Designing an antibody Fv against a DUF2283 protein

The target is a bacterial DUF2283 domain-containing protein, or possibly one domain of it. The site considered here lies mostly on its strands, with contributions from loops and a little of a helix.

Target sequence: MKLNYYKDTDSLYIDLSSKPSADTREISEGIALDYDADGNIAGIDIDNASRKIDLREIILSKIPAEFETLTA

Starting antibody Fv: VH: QVQLKESGPGLVAPSQSLSITCTVSGFSLTIKRINWVRQPPGKGLEWLGMITAAGRTAYNSALKSRLSISKDNSKSQVFLKMNSLHTDDTARYYCARTEGIFADYWGQGTTLTVSS VL: DIQMTQSPASLSASVGETVTITCRASGNIIDDLAWYQQKQGKSPQLLVYYASNLEDGVPSRFSGSGSGTQYSLKINSLQPEDFGSYYCQHVYDAHQTFGGGTKLEIK

Folding the sequences together gives this model.
Amino acid sequence: MKLNYYKDTDSLYIDLSSKPSADTREISEGIALDYDADGNIAGIDIDNASRKIDLREIILSKIPAEFETLTA
Amino acid sequence: QVQLKESGPGLVAPSQSLSITCTVSGFSLTIKRINWVRQPPGKGLEWLGMITAAGRTAYNSALKSRLSISKDNSKSQVFLKMNSLHTDDTARYYCARTEGIFADYWGQGTTLTVSS
Amino acid sequence: DIQMTQSPASLSASVGETVTITCRASGNIIDDLAWYQQKQGKSPQLLVYYASNLEDGVPSRFSGSGSGTQYSLKINSLQPEDFGSYYCQHVYDAHQTFGGGTKLEIK
């Protein structure tokens, strides 16, 4: 899972899968879901993201992933 | 059936303004981002700017003072405007759709010649 | 802004050879890199996204690799249709600059 926040445009893309997107559906204004060919969610595209979600805090609890911190 | 098609004036005099229209089909501008890219004859690709689904824009820093990108979602059209044209602005101009964060579909491009 | 340095600027190779094109980013772009192919007189076409994922319909003789600031596109067993220009692009932030391009010519 990879989160790409573009500050200049206030857009957030959440990449959930290495598979290519085959279909995209708008769920609500400025929020779209990308689906792969099998119908699984491949990504989430959120426009005006700072108005819709709180990006100042991300809490990961019990995620079975290895973590790596990369600093600017 | 994703398609993008650029249309523009072809030939423009220096110091005047450019307006190029990208007409899209097979997807909605309310869910996809559009990039503008140009290519001078015999040279590489130069990113010009983008417009998000919400209508926010970002521009190439070197060209920002002369560029404006806008769109009309209901007409499926994206507009590139560039002011104060120079002969160095002679190029083929492309619009491209972003899938996720990568440009997966490109238009055929339209050629602009800036000449007196 | 992050700058992309692409090399070589031109490359001559024969059908059946293997070639490698490289891109260096001026800062860590965390695999936010695409490779494009542009045949003469045509629009660019996406080959590779996220540094190593092949776009649908791209032959498996193409492969992308690298991380951080160093990325490569490898073309095994060159075919006649592979000759043209290649560009890398970062998509790490909103200012999505391209490498200078590599012209791949038949030897």
């Amino acid at each position: 899972m990879k989160l790409n926040y573009y500050k200049d445009t206030d857009s957030l893309y959440i990449d959930l899968s290495s598979k290519p997107s085959a279909d995209t559906r708008e769920i609500s204004e400025g929020i779209a879901l990308d689906y792969d060919a099998d119908g699984n969610i491949a990504g989430i595209d959120i426009d005006n993201a700072s108005r819709k979600i709180d990006l100042r805090e991300i809490i990961l609890s019990k995620i079975p992933a290895e973590f790596e911190t990369l600093t600017a | 059936q994703v398609q993008l098609k650029e249309s523009g004036p072809g030939l423009v005099a220096p110091s005047q303004s450019l307006s190029i229209t990208c007409t899209v089909s097979g997807f909605s501008l309310t869910i996809k981002r559009i990039n503008w890219v140009r290519q001078p004859p015999g040279k590489g690709l130069e990113w010009l700017g983008m417009i998000t689904a919400a209508g926010r824009t970002a521009y190439n820093s070197a060209l920002k003072s002369r560029l404006s990108i806008s769109k009309d979602n209901s007409k499926s059209q994206v507009f590139l405007k560039m002011n104060s044209l120079h002969t160095d602005d002679t190029a083929r101009y492309y619009c491209a759709r972003t899938e996720g964060i990568f440009a997966d579909y490109w238009g055929q491009g339209t050629t602009l010649t800036v000449s007196s | 802004d992050i700058q992309m340095t692409q090399s070589p600027a031109s490359l001559s190779a024969s059908v059946g050879e293997t070639v490698t094109i490289t891109c260096r980013a001026s800062g860590n772009i965390i695999d936010d890199l695409a490779w494009y192919q542009q045949k003469q007189g045509k629009s660019p076409q996406l080959l590779v996204y996220y540094a190593s994922n092949l776009e649908d319909g791209v032959p498996s003789r193409f492969s992308g690799s690298g991380s951080g600031t160093q990325y490569s596109l490898k073309i095994n067993s060159l075919q006649p249709e592979d000759f043209g220009s290649y560009y890398c692009q970062h998509v790490y932030d909103a200012h999505q600059t391209f490498g200078g391009g590599t012209k791949l010519e038949i030897k």

HC and LC mark the antibody's heavy and light chains, each numbered sequentially rather than by an antibody scheme. All structures and binding effects described here come from computation, and none from laboratory measurement. Each mutant is made from, and compared with, the best design so far, called the reference. The first reference is the starting Fv, which cannot be placed on the target with confidence.

What happens when LC Y92→L replaces an aromatic ring in CDR-L3 with a branched aliphatic side chain?

Prediction: The mutant ranks lower, and the reference stands. Leucine gives up both the ring and the hydroxyl, but neither design has a reliable placement, so no lost contact can be blamed.

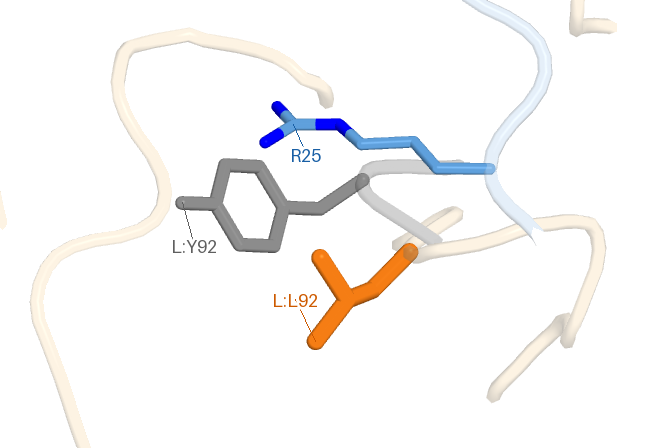
LC Y92→L is shown near target R25, with the old binder laid onto the new pose, the old side chain gray, the new one orange and the target's residues blue. Only one of the repeated predictions is pictured each time, with dashes for its possible hydrogen bonds; some don't hold up in repeat predictions, and the text doesn't count them.

How does the Fv respond to HC T52→Y, which puts a large ring in CDR-H2?

Prediction: The change is predicted to destabilize the complex, so threonine stays. Tyrosine may be too bulky here, though the geometry is too uncertain to show it.

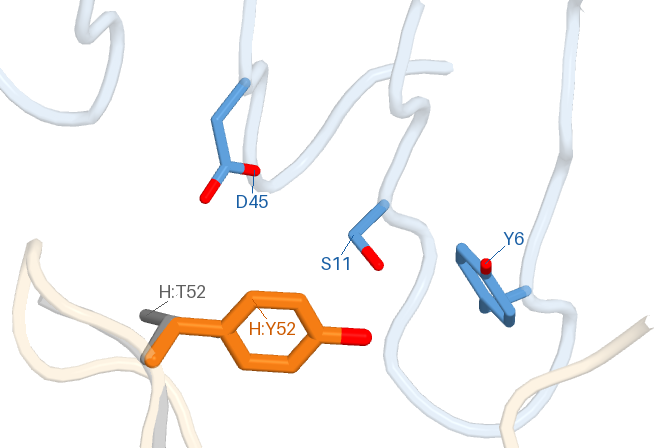
HC T52→Y appears with target Y6, S11 and D45, the old binder laid onto the new pose.

What follows from giving CDR-H3 a hydrophobic side chain through HC G100→L?

Prediction: This mutant is inferior by the score and is dropped. Glycine takes little room and allows backbone shapes that leucine resists. Either property could matter, but there are no dependable contacts to decide between them.

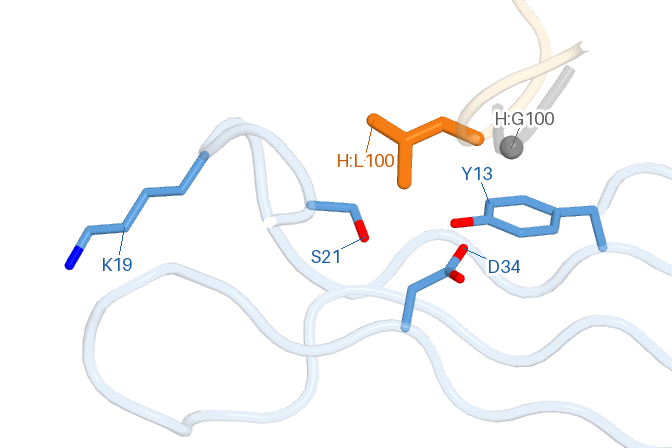
HC G100→L is shown with target Y13, K19, S21 and D34.

And if HC K32→D reverses a charge in CDR-H1?

Prediction: The reversal is expected to reduce affinity, and lysine remains. Both poses are uncertain, but the target is rich in acidic residues, so trading a positive charge for a negative one plausibly works against association.

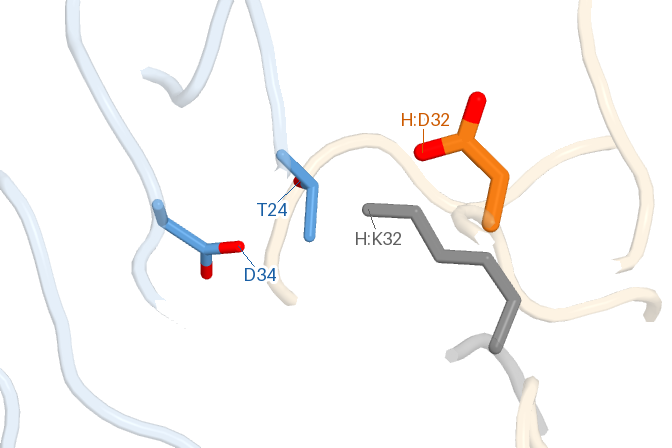
HC K32→D is drawn beside target T24 and D34.

What does removing a methyl group from CDR-L3, with LC A94→G, do?

Prediction: The design ranks lower, and alanine is retained. Glycine offers less surface and may loosen the loop, although no trustworthy placement supports either explanation.

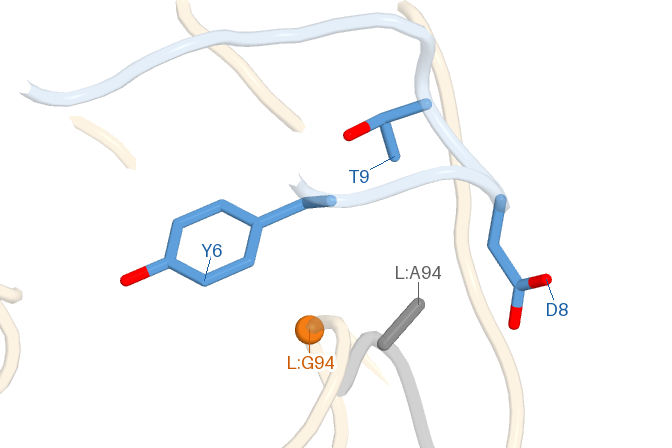
LC A94→G is shown with target Y6, D8 and T9.

How does a small polar side chain fare in CDR-H3, with HC G100→T?

Prediction: Threonine is predicted to destabilize the complex, leaving the reference as it is. The contacts remain unresolved. Since a polar and a hydrophobic replacement both lose, glycine's size or flexibility may be what counts.

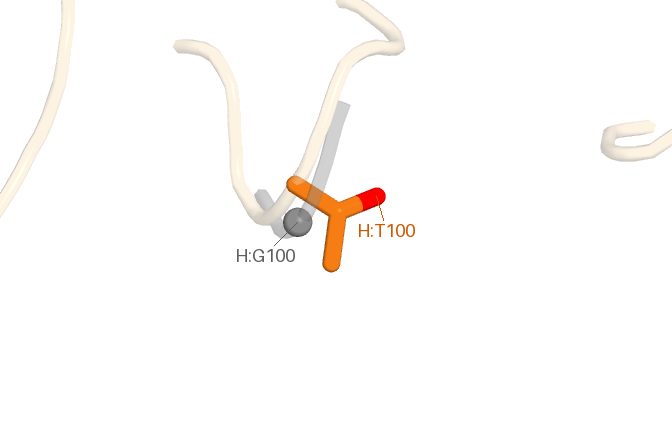
HC G100→T is shown with the old binder laid onto the new pose and no target residue near enough to draw.

What about enlarging a hydrophobic residue in CDR-H2, with HC A54→L?

Prediction: The mutant ranks about level with the reference and is not adopted. Unlike the alanine version, it does have a definable interface: leucine rests against target E29, G30, D47 and N48, and its backbone hydrogen bonds to D47. Plausible contacts alone evidently do not guarantee a higher rank.

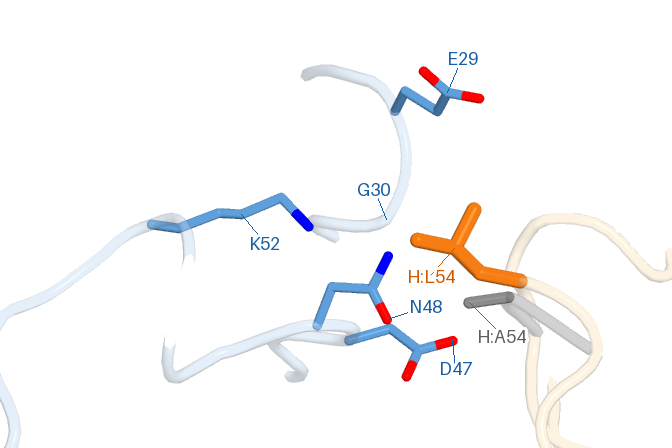
HC A54→L appears among target E29, G30, D47, N48 and K52.

Suppose LC N53→V in CDR-L2 comes together with LC V91→I in CDR-L3: where does the mutant land?

Prediction: It is inferior by the score, and neither change is kept. Both add hydrophobic character, but with the placement unsettled before and after, the loss cannot be assigned to either.

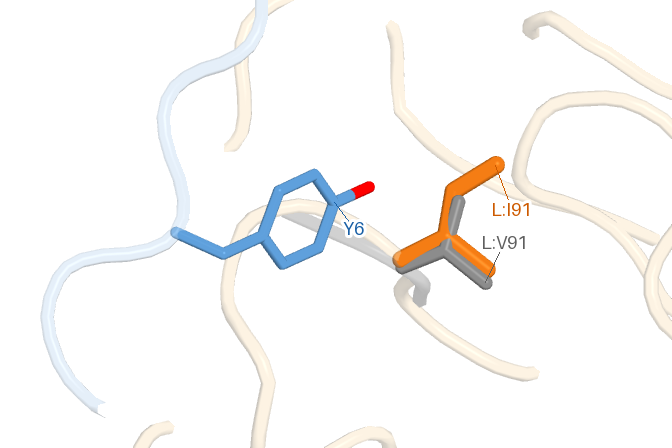
LC V91→I is shown beside target Y6.

What is the effect of LC N53→R, which places a long, positive side chain in CDR-L2?

Prediction: The modelled interface improves, and this mutant becomes the reference. Where asparagine has no reliably located partner, arginine forms a salt bridge with target D15, hydrogen bonds to the backbone of target S17 and lies against target S18. Its guanidinium group can engage a carboxylate and a backbone carbonyl together, which probably helps anchor the Fv.

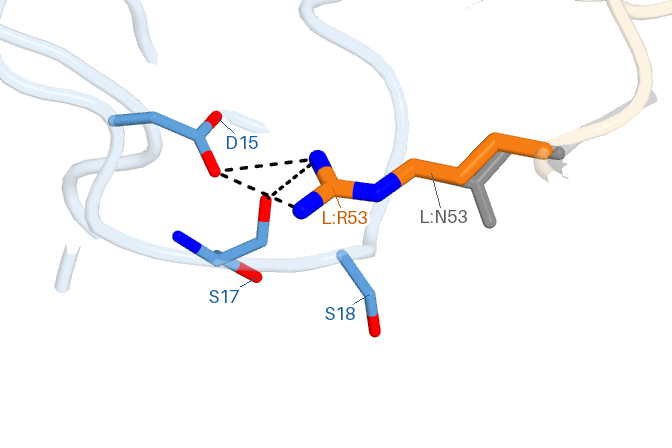
LC N53→R is drawn with target D15, S17 and S18.

How does CDR-H2 fare when HC A54→E adds an acid and HC R56→A removes a base?

Prediction: The pair is predicted to stabilize the complex, and both changes enter the reference. HC E54 keeps alanine's contact and backbone hydrogen bond with target D47. It adds a salt bridge to target K52, a hydrogen bond to target N48 and packing against target E29 and G30, although its charge sits close to the acids E29 and D47.

HC A56 still touches target T9. It gives up arginine's contact with target D10 and hydrogen bond to target N48, but also removes a positive charge from beside target R51. Elsewhere, HC R33 gains a salt bridge to target D47. Better charge matching around target R51 and K52 is a reasonable inference, though neither change can be credited alone.

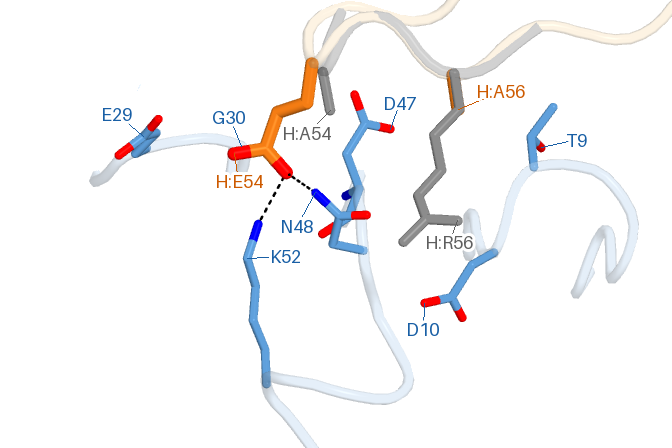
HC A54→E and HC R56→A are shown with target T9, D10, E29, G30, D47, N48 and K52.

What happens in the same loop with HC A53→L?

Prediction: The mutant ranks higher and is carried forward. The backbone hydrogen bond to target D47 persists, while leucine adds packing against target G30, D45 and D47. HC T52 gains a hydrogen bond to target D47 as HC R33 loses its salt bridge to that residue. The larger side chain seems to cover surface that alanine cannot reach.

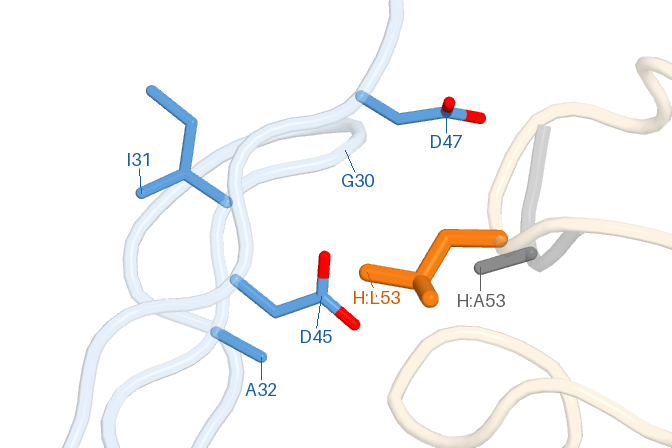
HC A53→L appears with target G30, I31, A32, D45 and D47.

Does it matter if LC D93→T takes a negative charge out of CDR-L3?

Prediction: Expected affinity is essentially unchanged, and the reference keeps aspartate. Either side chain only grazes target Y6, which suggests that this position contributes little to the interface.

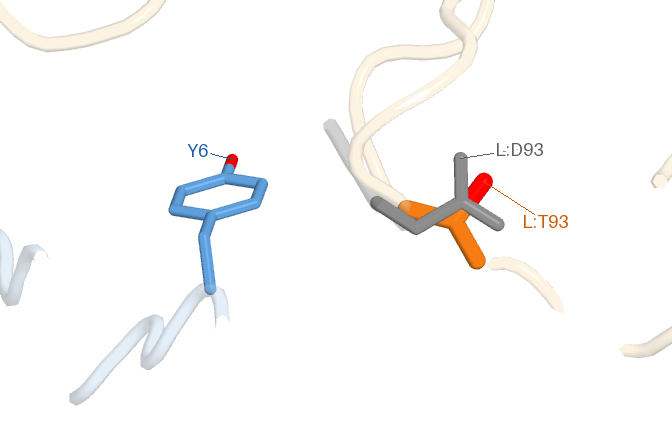
LC D93→T is shown near target Y6.

What comes of lengthening an acid in CDR-L1 with LC D32→E, together with LC Y92→M in CDR-L3?

Prediction: The modelled interface deteriorates, and both changes are discarded. LC D32 makes a salt bridge with target K2 and a hydrogen bond to target N4, whereas glutamate merely brushes N4. Methionine loses tyrosine's faint contact with target Y6, while LC Y50 newly leans on target K2. The lost polar bonds are a likely cause, suggesting that the acid's length matters. Yet replacing LC Y92 with leucine also ranks lower, so methionine may share the blame.

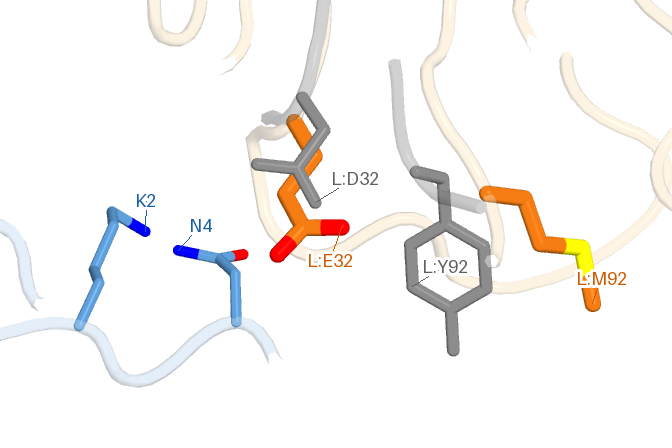
LC D32→E and LC Y92→M are drawn with target K2 and N4.

What if HC T52→S keeps the hydroxyl in CDR-H2 and drops the methyl?

Prediction: The two designs are comparable by the score, so threonine stays. Serine preserves the hydrogen bond to target D47 but loses the packing against target T9. Set beside the tyrosine result, this suggests that a compact hydroxyl-bearing residue suits the position, with the methyl dispensable.

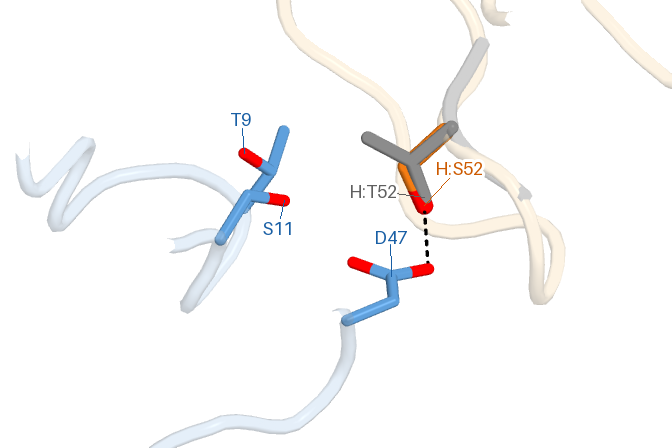
HC T52→S is shown with target T9, S11 and D47.

How do HC L53→V in CDR-H2 and LC R53→Q in CDR-L2 perform together?

Prediction: They are expected to reduce affinity, and the reference holds. Valine retains the backbone hydrogen bond to target D47 but loses leucine's packing. Glutamine loses arginine's bonds to target D15 and S17 and scarcely reaches target S18. LC A94 also parts from target D8. A restored salt bridge from HC R33 to target D47 and a new hydrogen bond from LC Y50 to target D15 apparently fail to compensate. Both shorter side chains shed contacts, so their shares of the loss cannot be separated.

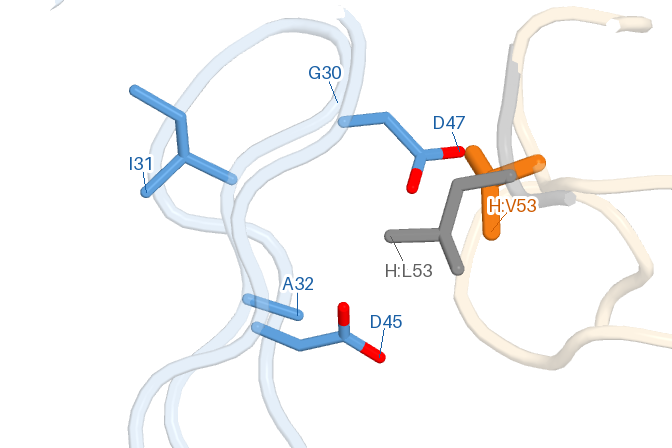
HC L53→V appears with target G30, I31, A32, D45 and D47.

What results when HC E99→Q turns an acid in CDR-H3 into an amide?

Prediction: The mutant is superior by the score and becomes the reference. Glutamate touches and hydrogen bonds to target S21, but holds its negative charge close to target D34. Glutamine gives up S21 and hydrogen bonds to D34 instead. With almost the same shape, it probably turns a repulsion into an attraction.

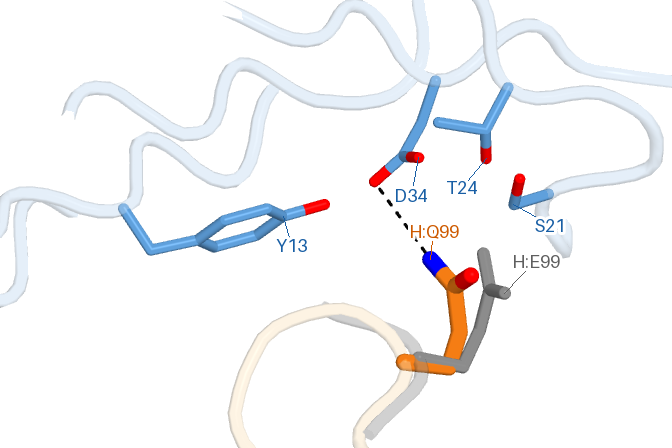
HC E99→Q is drawn with target Y13, S21, T24 and D34.

How is an acid received one residue along, with HC G100→D?

Prediction: The design ranks lower, and glycine stays. Glycine lightly touches target Y13 and D34. Aspartate presses more fully against Y13 but brings its charge near target D15, and HC T52 loses its packing with target D47. Repulsion may contribute, but neutral leucine and threonine also lose here, so a need for glycine's compactness or backbone freedom better fits all three.

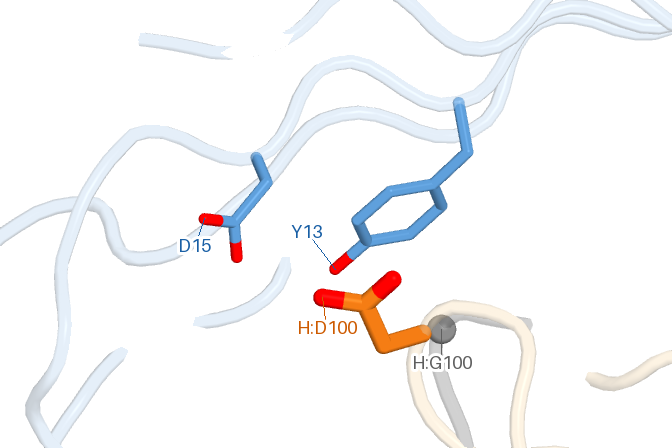
HC G100→D is shown beside target Y13 and D15.

What does HC I31→T do by making a CDR-H1 residue smaller and more polar?

Prediction: The ranking hardly moves, and isoleucine is retained. Both residues sit against target T24, E26 and A32. Their shared branching next to the backbone may be enough for this partly polar patch.

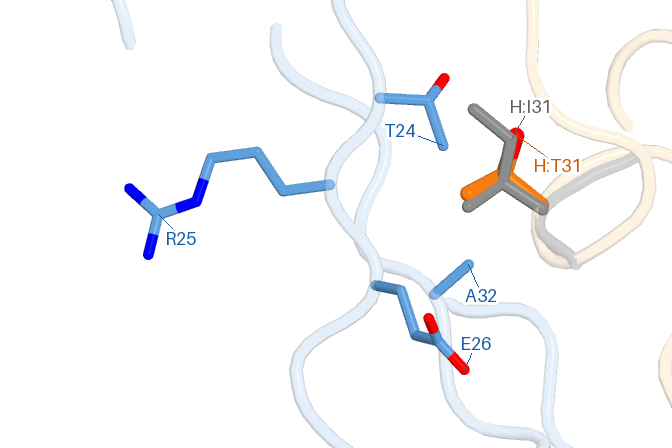
HC I31→T appears with target T24, R25, E26 and A32.

The best design overall is the reference established by HC E99→Q, which also carries LC N53→R, HC A54→E, HC R56→A and HC A53→L. It ranks far higher than the start, and its interface is predicted with confidence.

Final sequence: VH: QVQLKESGPGLVAPSQSLSITCTVSGFSLTIKRINWVRQPPGKGLEWLGMITLEGATAYNSALKSRLSISKDNSKSQVFLKMNSLHTDDTARYYCARTQGIFADYWGQGTTLTVSS VL: DIQMTQSPASLSASVGETVTITCRASGNIIDDLAWYQQKQGKSPQLLVYYASRLEDGVPSRFSGSGSGTQYSLKINSLQPEDFGSYYCQHVYDAHQTFGGGTKLEIK

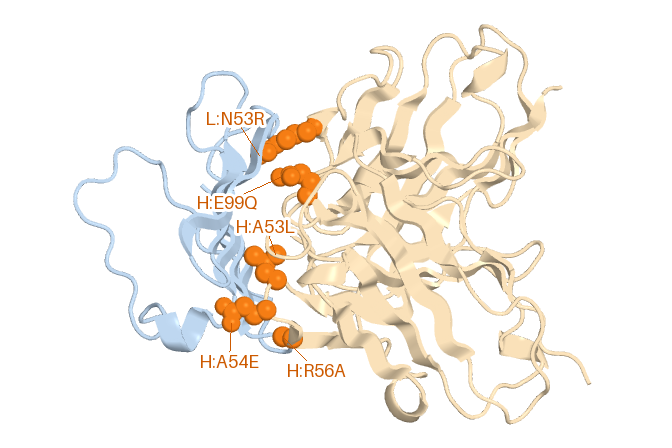
The whole final complex is shown with the target pale blue, the binder pale orange and the side chains that differ from the start as orange spheres.

What, then, does this target want from a binder? The predictions favor charges matched locally. Target acids meet positive side chains: LC R53 at D15, HC K32 at D34 and HC R33 at D45. Target lysines meet acids: the short LC D32 at K2 and HC E54 at K52. At HC 99, a neutral hydrogen bond donor is preferred to an acid facing target D34. Single changes support LC R53, HC K32 and HC Q99, while the others rest on paired changes or modelled contacts alone.

The predictions also favor a close fit around target D47, with leucine at HC 53, a small hydroxyl-bearing residue at HC 52 and backbone hydrogen bonds from HC 53 and 54. HC I101, never varied, supplies hydrophobic contact with target Y6 and Y13. HC 31 and LC 93 both tolerate threonine.

The computed results argue against adding a side chain at HC G100, placing an acid at HC 32 or 99, or putting a large ring at HC 52. They also disfavor leucine at LC 92, glycine at LC 94 and, less certainly, a positive charge at HC 56 beside target R51.